User: My target is a DUF6504 domain-containing protein from Streptosporangiaceae: MRRYDEPATVHTDDNEQPTRFTAWGRDYAIAEILGPHWEEVLPWWTGEHAGQSLEERTVRHYRVRANGRQKSAVVELVQTGEEWRVVAVED
My starting minibinder is: NAELARLKREYRRVWRESRLYGRYLGRRARARGPEGPAAMSRREREARVVHRRYRDRLRILDAEIKALA

Computed backbone of the complex, before any changes:
Amino acid sequence: MRRYDEPATVHTDDNEQPTRFTAWGRDYAIAEILGPHWEEVLPWWTGEHAGQSLEERTVRHYRVRANGRQKSAVVELVQTGEEWRVVAVED
Amino acid sequence: NAELARLKREYRRVWRESRLYGRYLGRRARARGPEGPAAMSRREREARVVHRRYRDRLRILDAEIKALA
């Protein structure tokens, strides 16, 4: 498993489930979401998150099978508020 | 404001509990591998129910704190 902190643009379906993303300048289709997502809440009292709603402070982790041109990989996407990142790629 | 301070203390307490469950669920999700997402254990399913209850509690507390701020 390799760790990253790579910004991503993620497209979601009508149920807000991720269906595709762009990272490292490349597009990836999400073939499958591997089990239910899980969540964490950032503390509002640290100053960095003052004034944010609960939703804006919620971090959601999705484990997905992503298809590239020749191979697929398992990727962990993290959503914090409206921003997404790739945080892991499993070999 | 004594009520606001009480709510903030309760929020931090519930948040700490929610964080423990969230971290556990993340460890279980990453441990399942690519072929096993449907094989969630009873313990994991129960932990998700408890985590959701804490998340619901945080939502209520967040709204109450915001109303008094």
């Amino acid at each position: 498993m390799r760790r990253y902190d790579e910004p991503a643009t993620v497209h979601t379906d009508d149920n807000e489930q991720p269906t595709r993303f762009t990272a490292w300048g490349r597009d990836y289709a999400i073939a499958e979401i591997l089990g239910p997502h899980w969540e964490e809440v950032l503390p509002w009292w640290t100053g960095e998150h003052a004034g944010q709603s609960l939703e804006e402070r919620t971090v959601r982790h999705y484990r997905v099978r992503a298809n590239g041109r020749q191979k697929s990989a398992v990727v962990e996407l993290v959503q914090t508020g409206e921003e997404w990142r790739v945080v892991a790629v499993e070999d | 404001n004594a009520e606001l301070a009480r709510l903030k203390r309760e929020y931090r307490r519930v948040w700490r509990e929610s964080r423990l469950y969230g971290r556990y669920l993340g460890r279980r999700a990453r441990a399942r591998g690519p072929e096993g997402p449907a094989a969630m254990s009873r313990r994991e399913r129960e932990a998700r129910v408890v985590h959701r209850r804490y998340r619901d509690r945080l939502r209520i507390l967040d709204a109450e704190i915001k109303a008094l701020a």
Where do they meet?

Advisor: The binder's two helices and connecting loop cover target strands carrying W38, E39, V41, R63 and R65, a target loop with W44 and W45, and a target helix with L54 and R57. All structures and outcomes here are computed, not measured, and may be mistaken.

User: Call the best design so far the template. Binder R55 forms a salt bridge with target E39 and touches target V41 and T58. Is R55P at least as good as the template?

Advisor: No, it is predicted to fall far short, with no reliable pose. Proline removes the charge and probably disrupts the second helix.

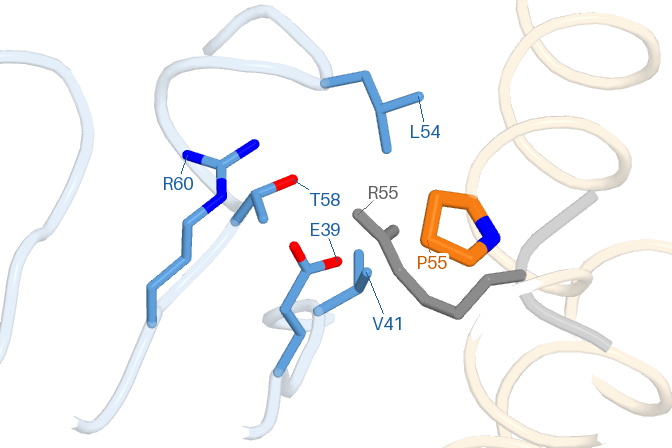
R55P, with the old side chain gray, the new one orange, and target E39, V41 and T58 blue. The close-ups each come from a single predicted structure, whose polar contacts are dashed; the description keeps to bonds found in a majority of the models.

User: Binder L25 grazes target W38, and binder A29 rests against it. Would L25D+A29V be preferred?

Advisor: No, the template is predicted to bind far better. No convincing complex emerges. Either charge or branching beside that ring could be responsible.

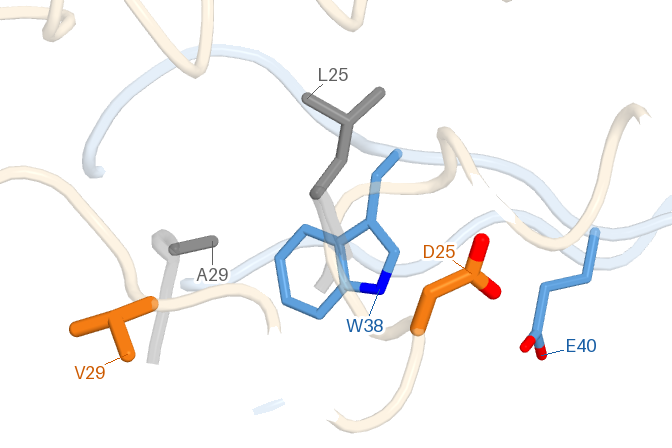
L25D+A29V laid onto the template's pose, near target W38 and E40.

User: Binder P34 hydrogen-bonds through its backbone to target R65. Would P34S impair recognition?

Advisor: No, predicted recognition improves, and this mutant becomes the template. Serine keeps that bond and may relax the loop, though the contacts show no clear cause.

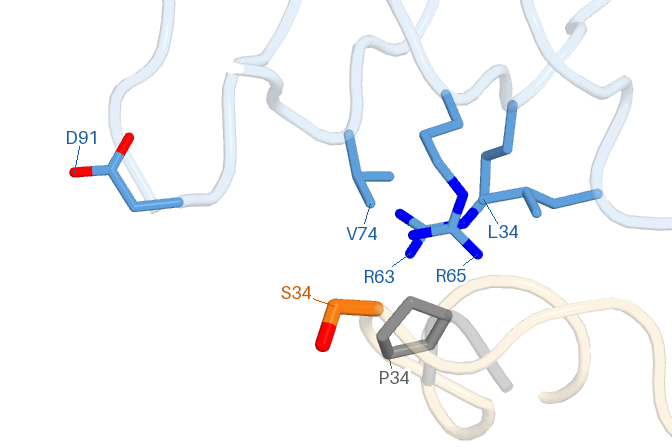
P34S near target R65, V74 and D91.

User: Binder E35 and G36 just brush target L34 and E32, respectively. Does E35I+G36S match the template?

Advisor: No, it is predicted to fall short. Isoleucine finds no stable partner, and serine still only brushes target E32. The loop may prefer its original polarity or flexibility.

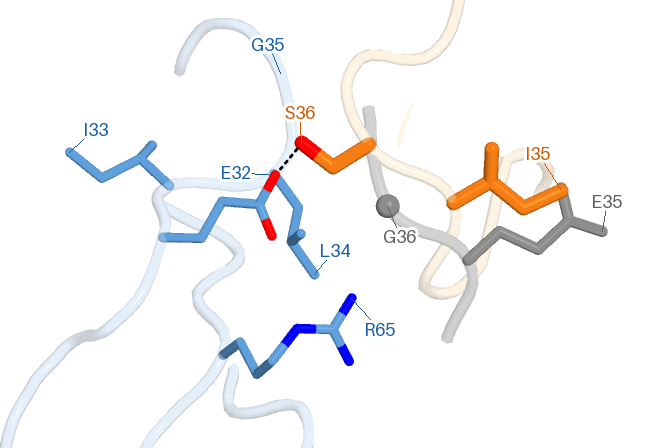
E35I+G36S near target E32 and L34.

User: Binder R12 lies against target W45, and binder S34 bonds to target R65. Is R12E+S34P preferable?

Advisor: No, the template has better predicted binding. Both contacts persist, but restoring proline undoes the earlier gain, which may be explanation enough.

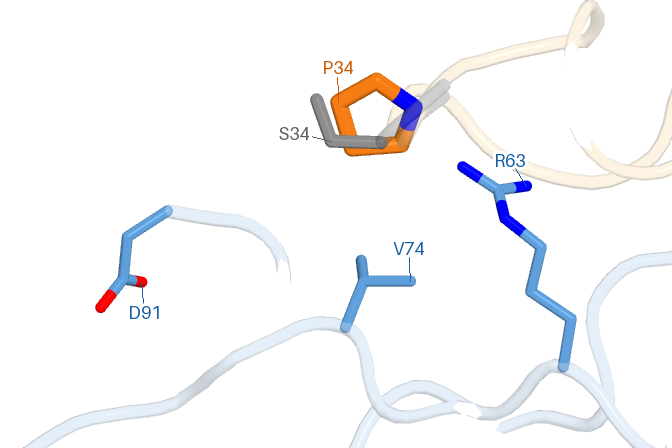
S34P near target R63, V74 and D91.

User: Binder S34 holds target R65 through its backbone, while binder M40 touches target P36. Would S34D+M40V hurt recognition?

Advisor: No, predicted recognition stays about level, so the template stays. Aspartate adds a salt bridge to target R65, while valine scarcely reaches target P36. The effects may cancel.

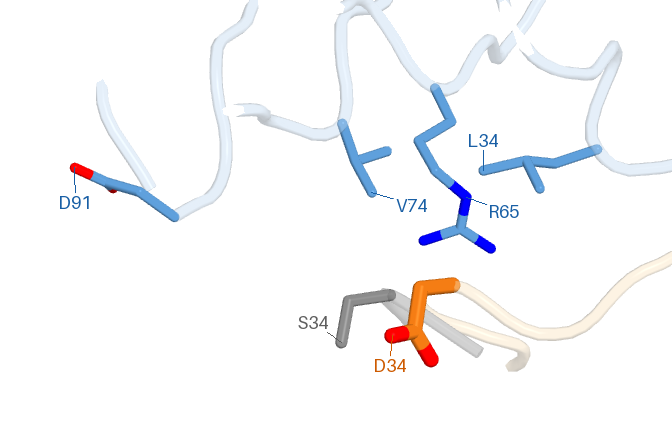
S34D near target R65 and D91.

User: Binder K8 touches target W44, and binder H51 hydrogen-bonds to target E39's backbone. Does K8R+H51L clear the template's bar?

Advisor: No, its predicted binding is weaker. Arginine keeps the tryptophan contact, but leucine loses the hydrogen bond, a plausible cost that this pair cannot isolate.

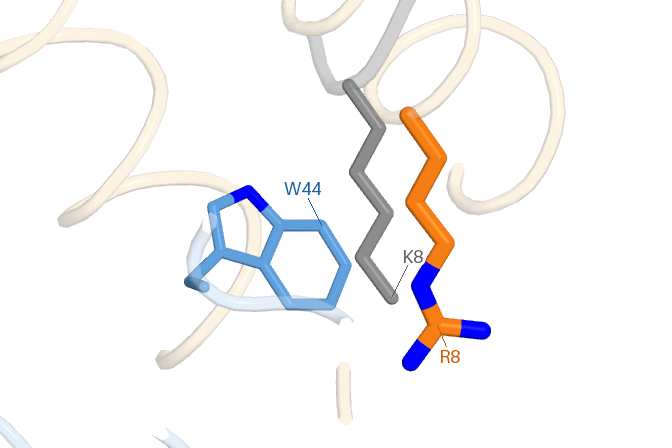
K8R beside target W44.

User: Binder P37 skims target E32, I33 and G35, and binder D62 pairs with target R57. Would you choose P37A+D62E?

Advisor: Yes, it is predicted to bind better, and both substitutions carry forward. Alanine skims target G35 and P36. Glutamate keeps the salt bridge and also meets target L54, so its extra length may help, as might a freer loop.

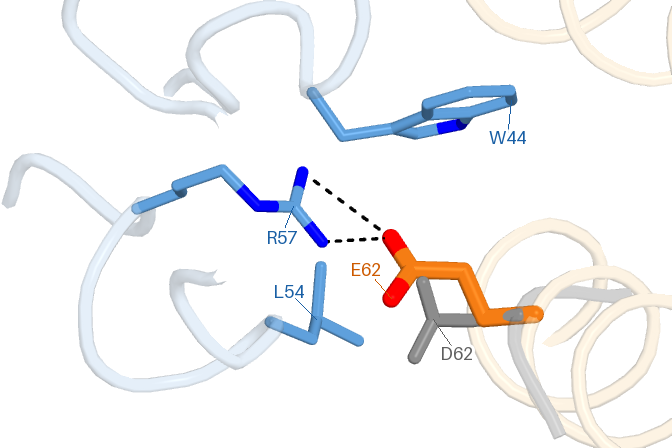
D62E near target L54 and R57.

User: Binder R59 and E62 both touch target L54, with E62 also bridging to target R57. Is it true that R59W+E62M impairs recognition?

Advisor: True, as modelled. Tryptophan lies against target L54 and E55, and methionine against target W44. These contacts apparently cannot repay losing the salt bridge and binder R55's hydrogen bond to target T58.

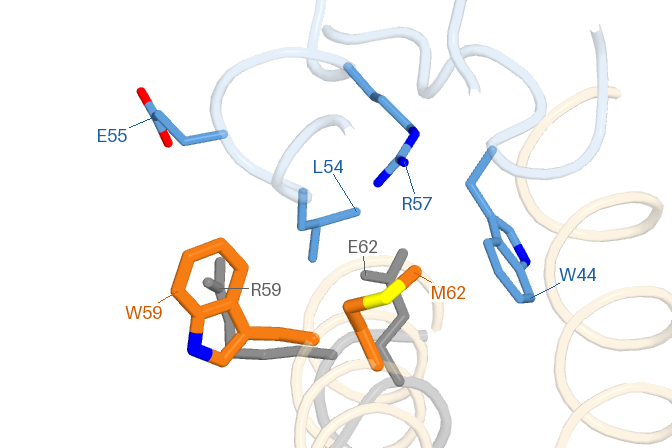
R59W+E62M near target W44, L54, E55 and R57.

User: Binder G26 grazes target W38, while binder R30 touches target R63 and pairs with target E76. Does G26A+R30H keep up with the template?

Advisor: No, it is predicted to fall behind. Both new residues meet target W38, but histidine offers target E76 a hydrogen bond in place of a salt bridge, possibly a poor trade.

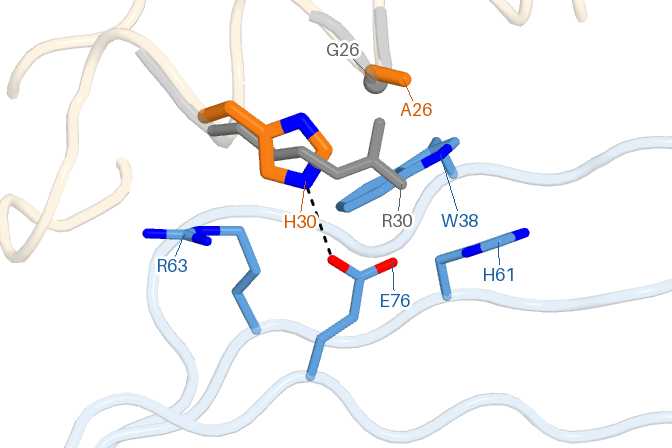
G26A+R30H near target W38, R63 and E76.

User: Binder S34 bonds to target R65, and binder R48 touches target P36 and bonds to target H37's backbone. Would S34W+R48H be favored?

Advisor: Yes, predicted binding improves, making this the template. Tryptophan spreads across target R65, S72, A73, V74 and D91, while histidine retains target P36. Binder R32 also gains a bond to target L34's backbone. The broad ring contact likely helps, though neither substitution appears alone.

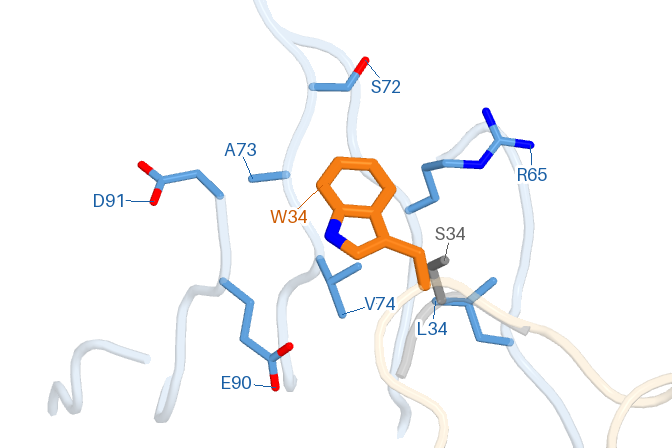
S34W near target R65, S72, A73, V74 and D91.

User: Binder R32 has that bond to target L34, and binder G33's backbone bonds to target R63. Would R32F+G33I damage recognition?

Advisor: Yes, the predicted damage is large. Both bonds vanish, and binder W34 loses much of its patch, suggesting a displaced loop.

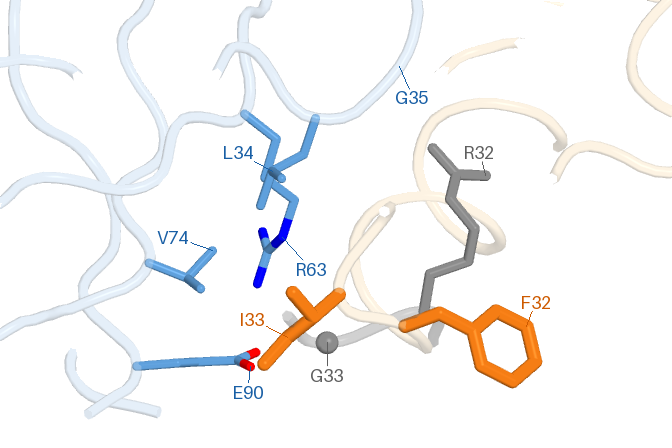
R32F+G33I near target L34 and R63.

User: Binder A29 touches target W38 and bonds through its backbone to target R63, while binder R32 holds target L34. Does A29Q+R32F measure up?

Advisor: No, it is predicted to fall far short. Glutamine hydrogen-bonds to target W38 and P36, but the bonds to target R63 and L34 disappear. Crowding at binder position 29 or losing the arginine could explain it.

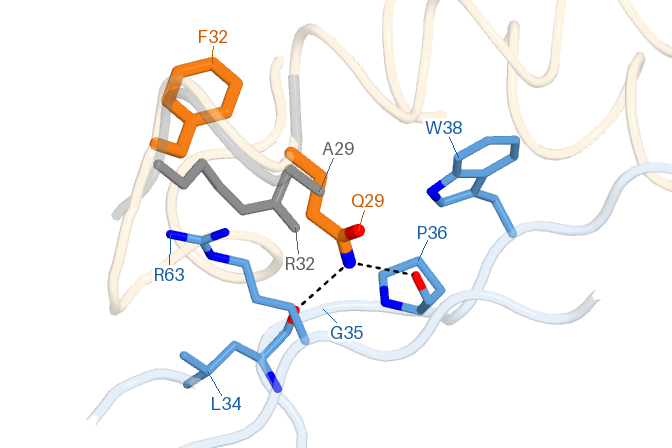
A29Q+R32F near target L34, P36, W38 and R63.

User: Binder R12 and L58 rest on target W45 and V41, respectively. Is R12F+L58Q the better choice?

Advisor: No, neither mutant nor template is predicted to bind better, so the template stands. Phenylalanine keeps target W45. Glutamine nearly loses target V41, but binder R55 picks it up, perhaps compensating.

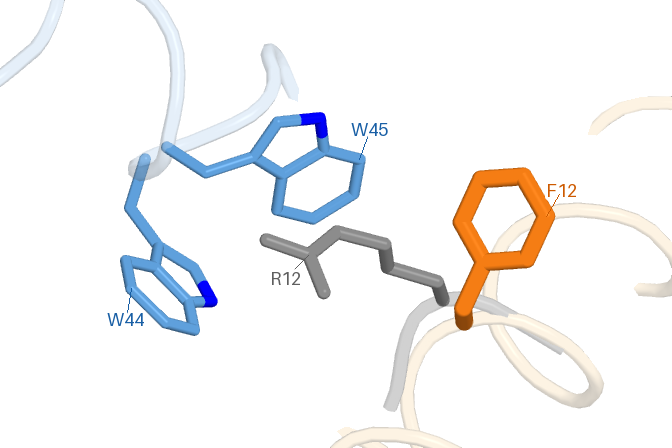
R12F beside target W44 and W45.

User: Binder G22 brushes target W38 and E39, and binder A29 contacts target W38 and R63. Would G22F+A29E weaken recognition?

Advisor: Yes, severely in the prediction, which yields no trustworthy pose. Larger side chains probably do not fit where this helix passes target W38.

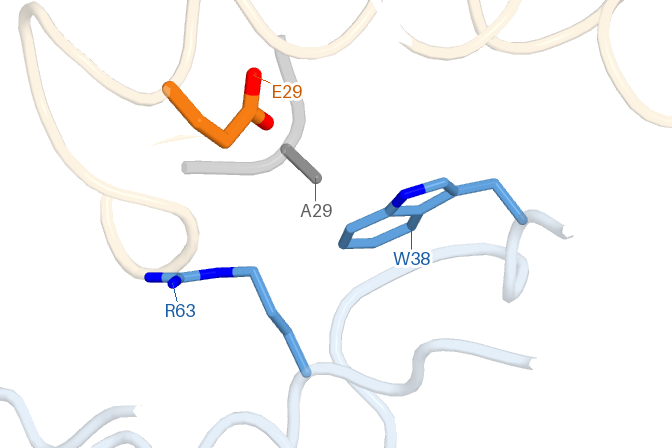
A29E laid onto the template's pose, near target W38 and R63.

User: Binder R12 leans on target W45. Is R12Y at least the template's equal?

Advisor: Yes, it is predicted to match the template, without replacing it. Tyrosine keeps the contact, suggesting that a ring and arginine's long chain serve similarly.

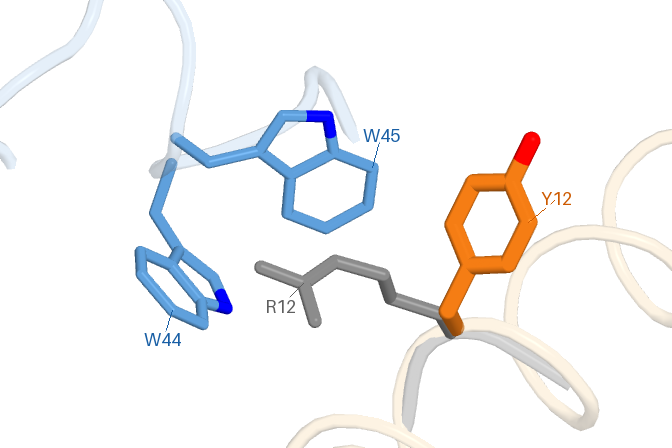
R12Y beside target W44 and W45.

User: Binder Y11 sits against target W44 and W45. Would Y11F be preferred?

Advisor: No, predicted binding is about the same, and tyrosine stays. Phenylalanine meets both tryptophans, so the hydroxyl seems dispensable.

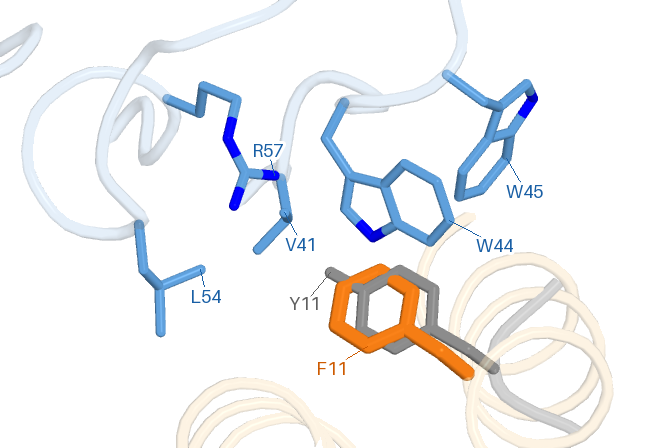
Y11F near target W44, W45 and R57.

User: Binder G33 makes a backbone bond to target R63. Is it true that G33D impairs recognition?

Advisor: True, the predicted loss is large, and no dependable pose remains. The turn may need glycine's small size or unusual backbone angles, which also fits the mutant containing G33I.

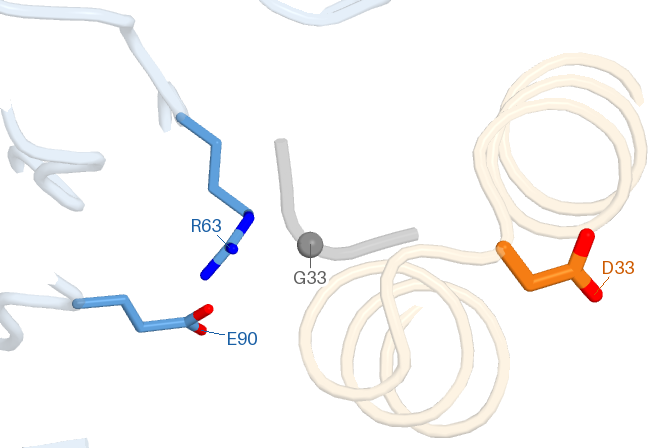
G33D laid onto the template's pose, near target R63 and E90.

User: Binder W34 covers the patch around target V74, and binder L58 touches target V41. Does W34Y+L58W clear the bar?

Advisor: No, it is predicted to fall short. Tyrosine retains only target V74. The new tryptophan adds target L54, but binder W15 stops packing against target V41. Either loss could matter.

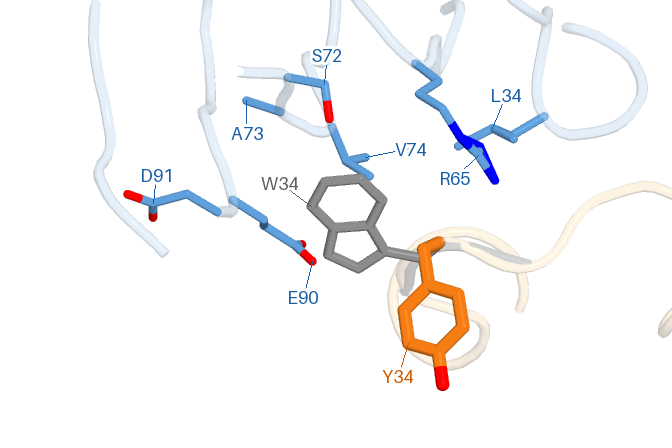
W34Y near target R65, V74 and D91.

User: Which design is best overall?

Advisor: The one carrying P34W+P37A+R48H+D62E, predicted to bind far better than the start, with a confidently modelled interface: NAELARLKREYRRVWRESRLYGRYLGRRARARGWEGAAAMSRREREAHVVHRRYRDRLRILEAEIKALA

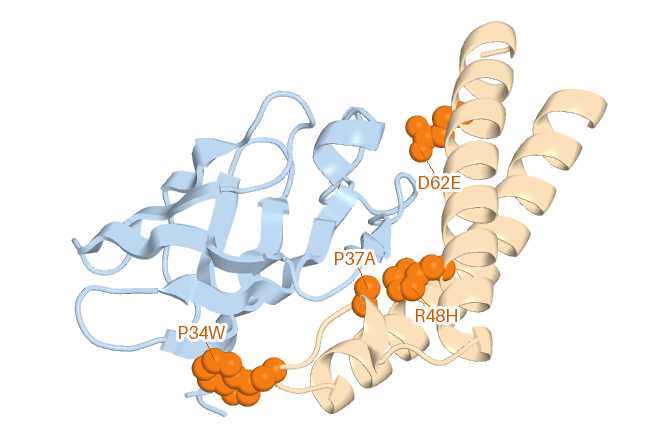
The final complex, with the target pale blue, the binder pale orange and side chains that differ from the start as orange spheres.

User: What does this target want from a binder?

Advisor: The predictions favor packing against its exposed rings, supported by salt bridges and backbone bonds. On the binder's first helix, aromatics at 11 and 15 meet the target's tryptophan loop, while position 12 accepts arginine, phenylalanine or tyrosine. Small residues at binder 22 and 29 appear to suit target W38, and arginines at binder 30 and 32 reach target E76 and L34's backbone.

In the binder's loop, they favor glycine at 33 and a broad tryptophan at 34. On its second helix, they favor H51 and R55 facing target E39, and E62 facing target L54 and R57.

They disfavor proline at binder 55, replacing binder G33, crowding target W38, and trading salt bridges for extra packing. Most of these preferences come from paired substitutions, so individual contributions remain uncertain.